The target is a CUB domain-containing protein from Euteleostomi.

Target sequence: MITFISGRWWRWTFQKALTVFLLQIFFLTTVAQSCQSSVSCNVVLTDSQGSFTSPCYPNDYPPSQACKWTIQAPAGFIVQITFLDFELEEAHGCIYDRVVISTGTSDAKFCSLTPNELTLNSSGNVMEVSFNSDFSVQKKGFHISYKQGLFITWQALHSMFIYLLFYYKIFVYN

Starting minibinder sequence: EEISKEEALEDLKKLMKIAESIEEAMVEEGIPPDSERYFYNFDDDYSPQEIVEMFKRLPKYAAKQ

The predicted pose of the binder on its target:
């Protein structure tokens, strides 16, 4: 009686262990593959602040990537970006892997390493960040933050107060 | 669409508080009266888009008076 029950118990236990083992292999292979199909990195960013990374960051970026982040503020505002972390393949003229920052009036090209917390401002309300990787030599990539903001002078601020006081008089006294 | 007097006054009050916050920040940084642009980041109460919408509503209400 014990031997017969133990025999059926061992077969059921073996099947369960095999099932768990196959599920674990499936989860391991699924996790390992998720980064190779890194995909949606063509986006428009309209939040007042945020950040983005190269695909797979802080792990190496995949080969043959083409990504574009368009950071858009309302008209009259500007975009400021900061390089929080940056490492791409080094190349003369950044001809292999590169990030290109389009500020509205100029383009700035980056590869290899950047200064700590390098900061760039857009000239208008749009900044574009492009990333391209070739088929070989991958690195950690990058982590970039952005903020929408405004350059203000004392004259502009005082004009803003005068403008608001004008409407205050209209709304309160009419 | 029409806005109420209460909505217009609320927008105006918010914008005045934003202007005061900018002034306080420029004073804290020691920005000279005649020389520099100050970068003000709108990361607290209102986004740039919300500020634009509040400004746009002011003349619409005034035109209804």
């Amino acid at each position: 009686m014990i031997t017969f029950i133990s025999g059926r118990w061992w077969r059921w236990t073996f099947q369960k262990a095999l099932t768990v083992f196959l599920l674990q292999i499936f989860f391991l292979t699924t996790v390992a593959q998720s980064c190779q199909s890194s995909v949606s990195c063509n986006v428009v960013l309209t939040d007042s602040q945020g950040s983005f990374t190269s695909p797979c960051y802080p792990n190496d970026y995949p080969p043959s990537q083409a990504c574009k982040w368009t950071i858009q503020a309302p008209a009259g505002f500007i975009v400021q970006i900061t390089f929080l972390d940056f490492e791409l393949e080094e190349a003369h003229g950044c001809i292999y892997d590169r990030v290109v920052i389009s500020t509205g009036t100029s383009d700035a090209k980056f590869c290899s390493l950047t200064p700590n917390e390098l900061t760039l401002n857009s000239s208008g309300n749009v900044m574009e960040v492009s990333f391209n990787s070739d088929f070989s030599v991958q690195k950690k990539g990058f982590h970039i933050s952005y903020k929408q903001g405004l350059f203000i002078t004392w004259q502009a601020l005082h004009s803003m107060f005068i403008y608001l006081l004008f409407y205050y008089k209209i709304f309160v006294y009419n | 669409e029409e806005i109420s007097k209460e909505e217009a006054l609320e927008d105006l009050k918010k914008l005045m508080k934003i202007a005061e916050s900018i002034e306080e920040a420029m004073v804290e940084e020691g920005i000279p009266p005649d020389s520099e642009r100050y970068f003000y980041n709108f990361d607290d109460d209102y986004s740039p888009q919300e500020i634009v919408e509040m400004f746009k509503r002011l003349p619409k209400y005034a035109a209804k008076q």

Structures and outcomes alike come from computation, and none was measured in an assay.

Q: What happens when the binder takes Glu20→Ile in its first helix and Pro32→Leu in the loop that follows?

A: The pair is predicted to destabilize the complex severely, so the starting design remains the current lead. There, Glu20 rests against target Phe161, and the backbone of Pro32 hydrogen-bonds to target Trp154. The variant cannot be placed reliably on the target, leaving its contacts unknown. Losing the rigid proline may loosen the loop, but the effects of the two mutations cannot be separated.

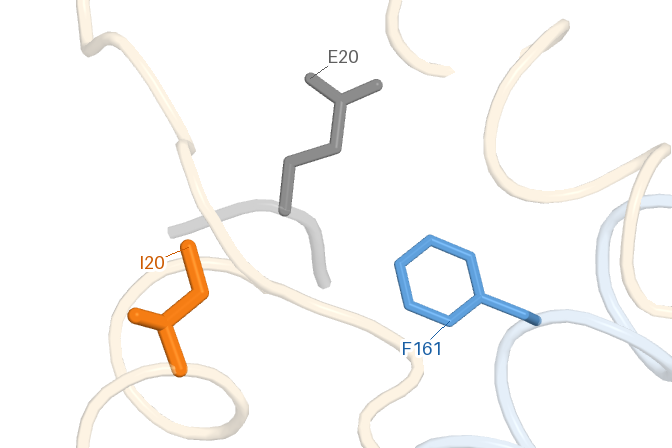
Glu20→Ile overlaid on the earlier pose near target Phe161, with the old side chain gray, the new one orange and the target blue. Dashes in these pictures mark polar contacts in a single prediction; only those that persist from model to model count as bonds in the text.

Q: How does Pro32→Leu fare alongside Tyr38→Leu, in the binder's strand?

A: This variant underperforms badly in silico. In the current lead, Tyr38 pairs backbone to backbone with target Ile152, close to where Pro32 bonds to target Trp154. No dependable binding mode emerges with the two leucines. Pro32→Leu is a suspect because both variants share it, although leucine at position 38 could also support the strand less well than tyrosine.

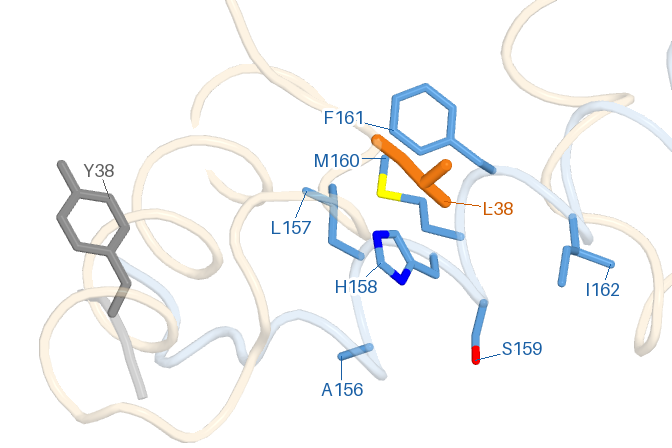
Tyr38→Leu overlaid on the earlier pose, with target residues Ala156 through Ile162.

Q: What does the strand mutation Phe39→Met do alone?

A: It is predicted to be highly damaging. Phe39 lies across target Ile78, Gln80, Gly149 and Phe151. Methionine keeps most of these neighbors, but leaves Gln80 and reaches Lys147 and Gln148; elsewhere, binder Leu12 loses target Phe171. Since methionine is also hydrophobic and still makes contact, the likely lesson concerns shape: a flat, rigid ring seems to cover these target strands better than a flexible chain.

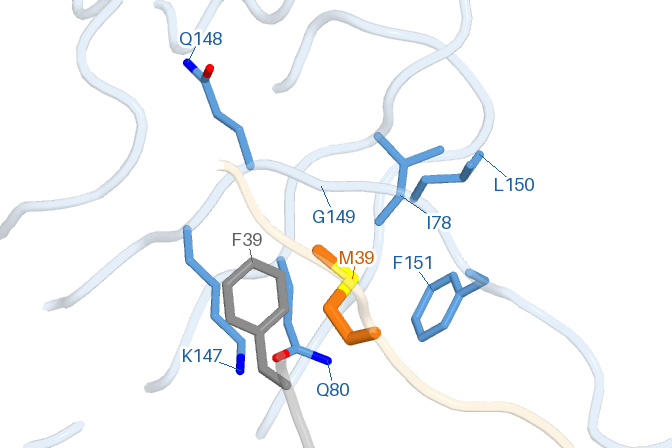
Phe39→Met, with the old binder overlaid on the new pose, among target residues including Ile78, Gln80, Lys147 and Phe151.

Q: What follows from Lys5→Met in the binder's first helix plus Phe55→Gln in its second?

A: The combination is computed to be very unfavorable. Lys5 normally donates a hydrogen bond to the backbone of target Phe171, while Phe55 nestles against Met160, Tyr163 and Leu164 on the target's helical face. The variant's placement is too uncertain to read. A methionine side chain cannot donate that bond, and polar glutamine is a poor match for an oily surface, so either mutation could be responsible.

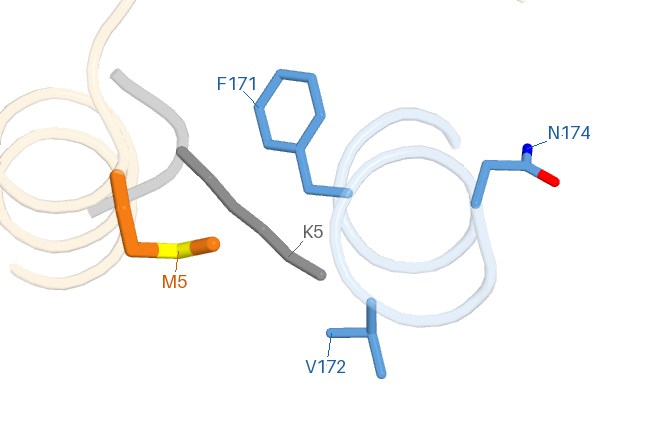
Lys5→Met overlaid on the earlier pose, beside target Phe171, Val172 and Asn174.

Q: How does the binder respond to Leu15→Val in the first helix with Phe39→Asn in the strand?

A: Together they are predicted to be very harmful. Leu15 touches target Leu164 in the current lead, and Phe39 covers the patch around target Ile78 and Phe151. The variant yields no trustworthy arrangement. Valine is shorter and less suited to a helix, while asparagine puts a small polar group in place of a ring; both plausibly weaken hydrophobic packing.

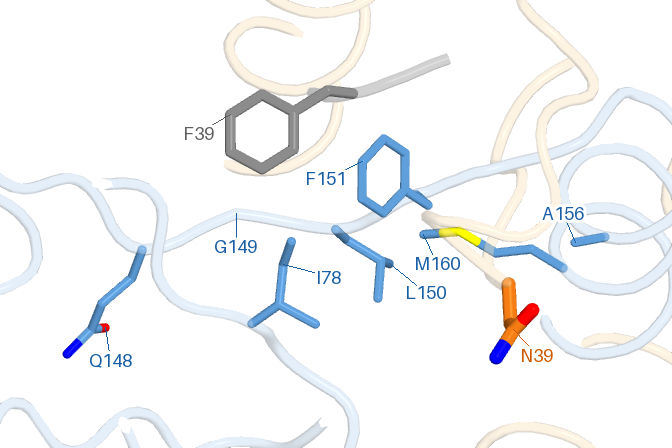
Phe39→Asn overlaid on the earlier pose, with target residues including Ile78, Gly149 and Phe151.

Q: What about Lys64→Ser, near the end of the binder's second helix?

A: It is predicted to be harmless but brings no gain, and the starting design stays the current lead. Neither lysine nor serine holds a steady contact with the target, which probably explains the indifference. Binder Val52 loses touch with target Pro74, at no evident cost.

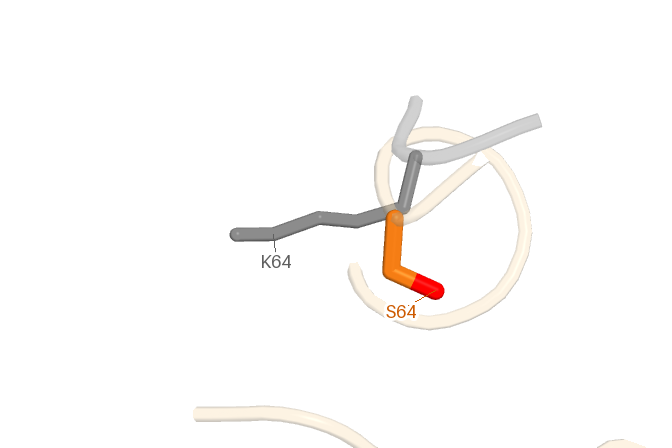
Lys64→Ser, with no target residue near enough to be drawn.

Q: What is the effect of Tyr40→Asp in the binder's strand?

A: This mutation is predicted to destabilize the complex greatly. Tyr40 pairs through its backbone with target Leu150, whereas the aspartate variant finds no convincing fit. Even a backbone bond can depend on the side chain: aspartate is a poor strand former, and it would bring a charge near hydrophobic target residues. Either property might undermine the pairing.

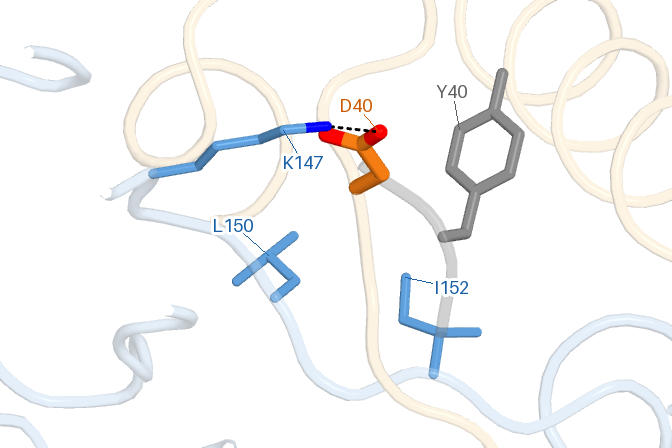
Tyr40→Asp with target Lys147, Leu150 and Ile152.

Q: What comes of Arg37→Pro, in the loop just before the binder's strand?

A: The variant outperforms the starting design in silico and becomes the current lead. Arginine contacts target Phe151; proline keeps that contact and adds target Thr153. Elsewhere, binder Ile51 gains target Phe77, while binder Leu12 loses target Phe171. The compact ring may fit this spot snugly and hold the backbone ready for strand pairing.

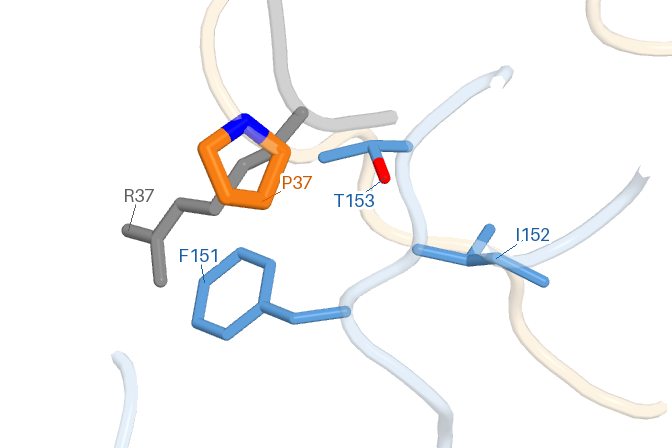
Arg37→Pro with target Phe151, Ile152 and Thr153.

Q: With Pro37 carried forward, what does Glu20→Ser do in the first helix?

A: It is predicted to be tolerated, without displacing the current lead. Glutamate leans on target Phe161, which the shorter serine only grazes. That contact apparently contributes little.

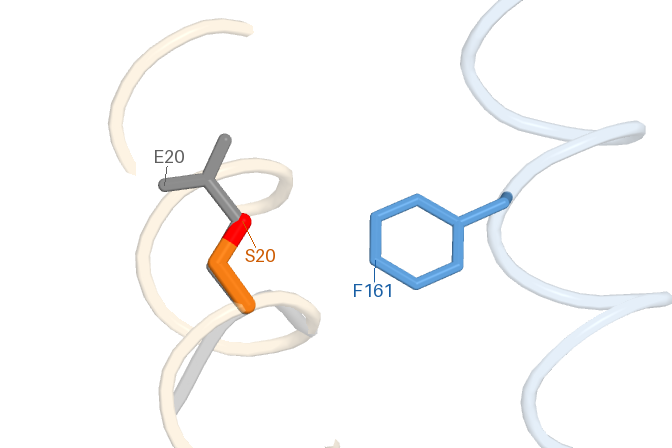
Glu20→Ser beside target Phe161.

Q: How do the binder loop mutations Ile31→Phe and Ser35→Arg fare together?

A: They are computed to be about neutral and are not kept. Ile31 makes a backbone hydrogen bond to target Trp154, whereas phenylalanine lies against that residue. Ser35 just brushes target Thr153, and arginine finds no lasting partner. One interaction with the tryptophan may substitute for another, though the two mutations could also offset each other.

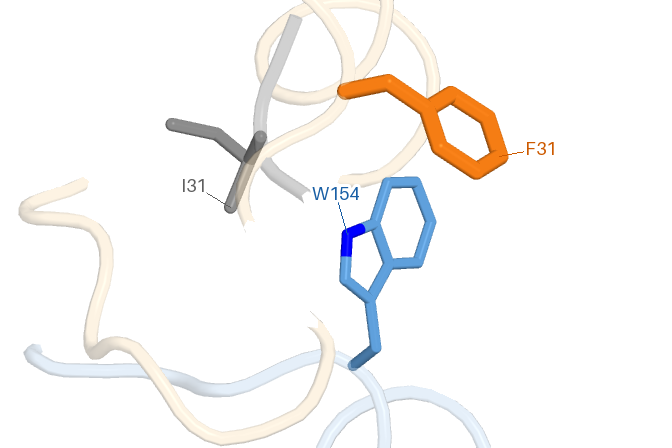
Ile31→Phe beside target Trp154.

Q: What happens with Met26→Gln in the binder's first helix?

A: The mutation is predicted to be severely damaging. Met26 sits against target Thr153 and Trp154, but glutamine makes no persistent contact, and the binder shifts. Its Lys5, Ala8 and Leu9 all lose target Phe171, while its Leu12 picks up target Phe161 and Leu165 and its Leu15 picks up target Met160. Glutamine is close to methionine in size, so nonpolar character here probably helps keep the whole helix in position.

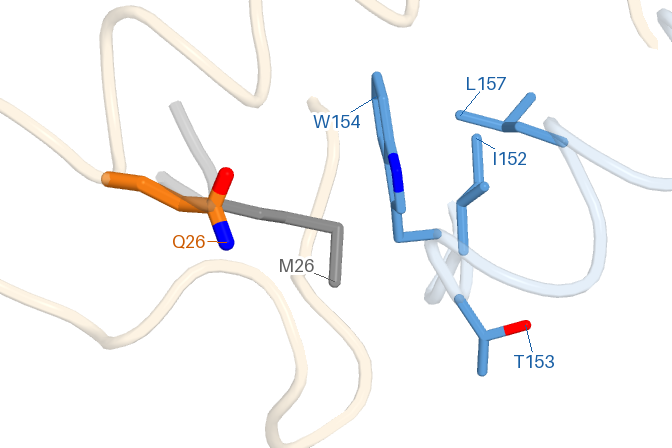
Met26→Gln with target Ile152, Thr153, Trp154 and Leu157.

Q: How does Glu20→Val, in the same helix, compare with the current lead?

A: The two perform about equally in silico, so glutamate stays. Valine preserves the contact with target Phe161, and binder Leu12 regains target Phe171. Position 20 thus accepts charged, small polar and branched nonpolar side chains. This casts more suspicion on Pro32→Leu in the first variant, although Glu20→Ile is untested alone.

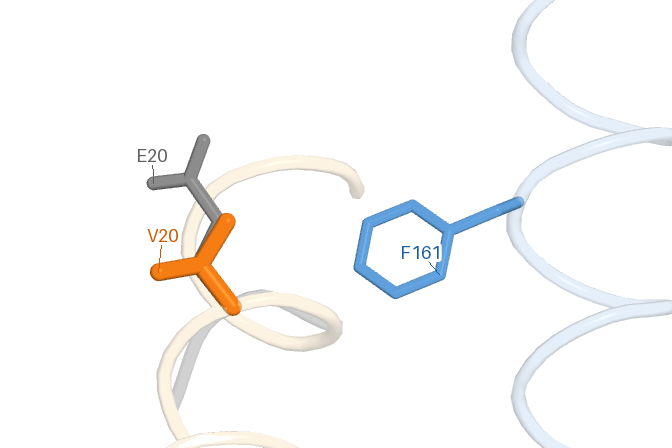
Glu20→Val beside target Phe161.

Q: What results from Pro37→Tyr and Tyr38→Met, where the binder's loop enters its strand?

A: The pair is computed to be strongly unfavorable. Locally little changes: Tyr37 still meets target Phe151 and Thr153, and Met38 retains the backbone pairing with target Ile152. However, the binder moves, and its Pro32 loses the backbone hydrogen bond to target Trp154. Altered geometry at this junction may be the cause, but neither mutation can be singled out.

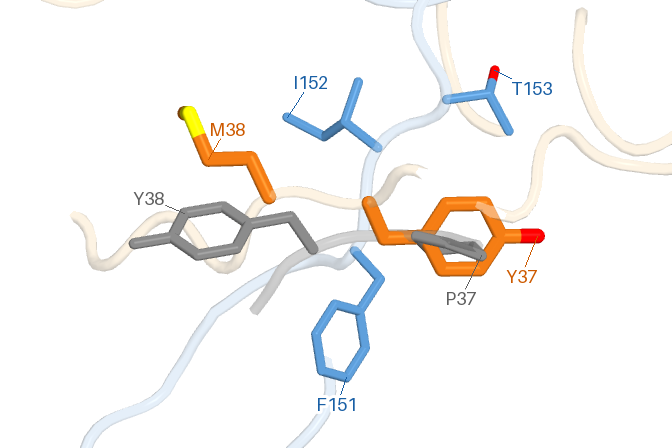
Pro37→Tyr and Tyr38→Met with target Phe151, Ile152 and Thr153.

Q: What does Glu23→Met do in the binder's first helix?

A: This swap is predicted to be harmless, with no advantage to carry forward. In the current lead, Glu23 lies against target Trp154, Leu157 and Phe161; methionine keeps Trp154 and Leu157. Glutamate's nonpolar stem may already supply the packing that is useful here.

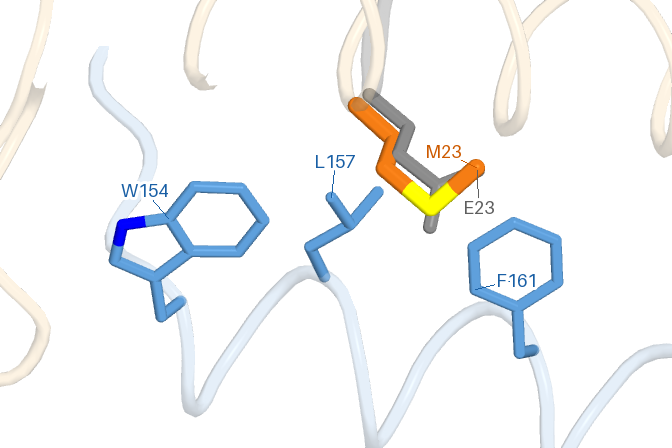
Glu23→Met with target Trp154, Leu157 and Phe161.

Q: How does the binder fare with Ser35→Leu in the loop and Phe39→Lys in the strand?

A: It underperforms the current lead in silico by a wide margin. Ser35 only skims target Thr153, whereas Phe39 spans target Ile78, Gln80, Gly149 and Phe151. The new contacts cannot be assigned with confidence. Replacing the ring with a flexible, charged chain is the likelier cause, in keeping with the other variants at position 39, though a contribution from Leu35 remains possible.

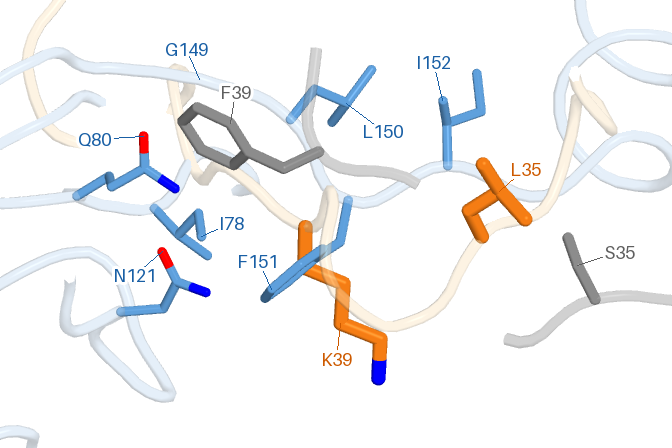
Phe39→Lys and Ser35→Leu overlaid on the earlier pose, with target residues including Ile78, Gln80, Asn121 and Phe151.

Q: What about Asn41→Ser and Ser47→Thr, in the loop between the binder's strand and second helix?

A: These mutations are predicted to stabilize the complex, and the variant becomes the current lead. Ser41 keeps the contact that asparagine makes with target Lys147. Binder Ser47 hardly reaches target Ser48, but Thr47 settles against it. Threonine's extra methyl group may fill a small gap, although the gain can be credited only to the pair.

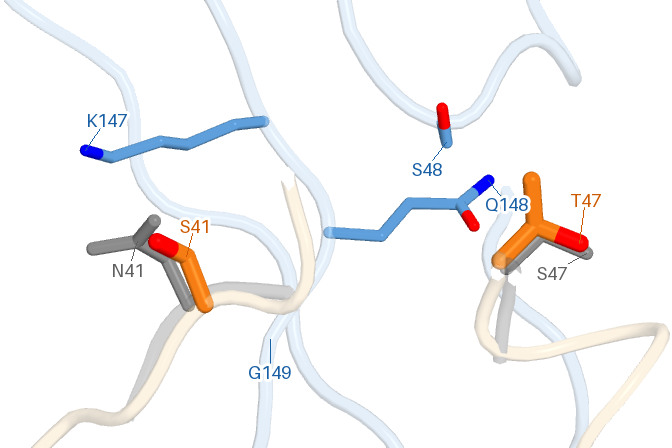
Asn41→Ser and Ser47→Thr with target Ser48, Lys147, Gln148 and Gly149.

The best design overall carries Arg37→Pro, Asn41→Ser and Ser47→Thr. It outperforms the starting design in silico, and its interface is predicted with confidence.

Final sequence: EEISKEEALEDLKKLMKIAESIEEAMVEEGIPPDSEPYFYSFDDDYTPQEIVEMFKRLPKYAAKQ

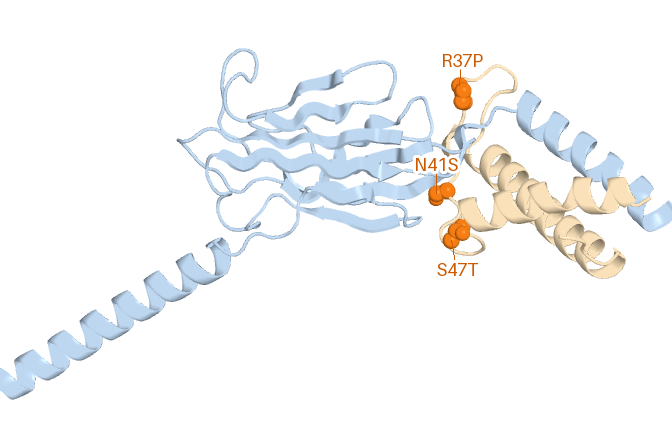
The whole final complex, with the target pale blue, the binder pale orange and the side chains that differ from the start as orange spheres.

For this target, the predictions favor a binder that pairs a short strand with target Leu150 and Ile152 while covering the neighboring hydrophobic helical face. Binder Tyr38 and Tyr40 supply the backbone pairing, and aspartate at position 40 is best avoided. Between them, position 39 appears to need an aromatic ring over target Ile78 and Phe151, since even methionine falls far short. Proline is favored over arginine at position 37, leading into the strand.

Against the target's helical face, the predictions favor nonpolar Met26 beside target Trp154 over a polar residue of similar size. Binder Leu12, Leu15 and Phe55 gather around target Leu164, while binder Lys5 hydrogen-bonds to target Phe171 and binder Pro32 to target Trp154. Keeping Lys5, Leu15, Pro32, Tyr38 and Phe55 is prudent, though the evidence for each comes from paired mutations.

In the loop after the strand, the small hydroxyl-bearing Ser41 and Thr47 are favored together. Binder positions 20, 23 and 64 tolerate the substitutions tried, as do 31 and 35 jointly, but extra hydrophobicity at 20 or 23 brings no predicted gain in binding. Above all, the predictions favor keeping polar or charged replacements away from binder positions 26, 39 and 40.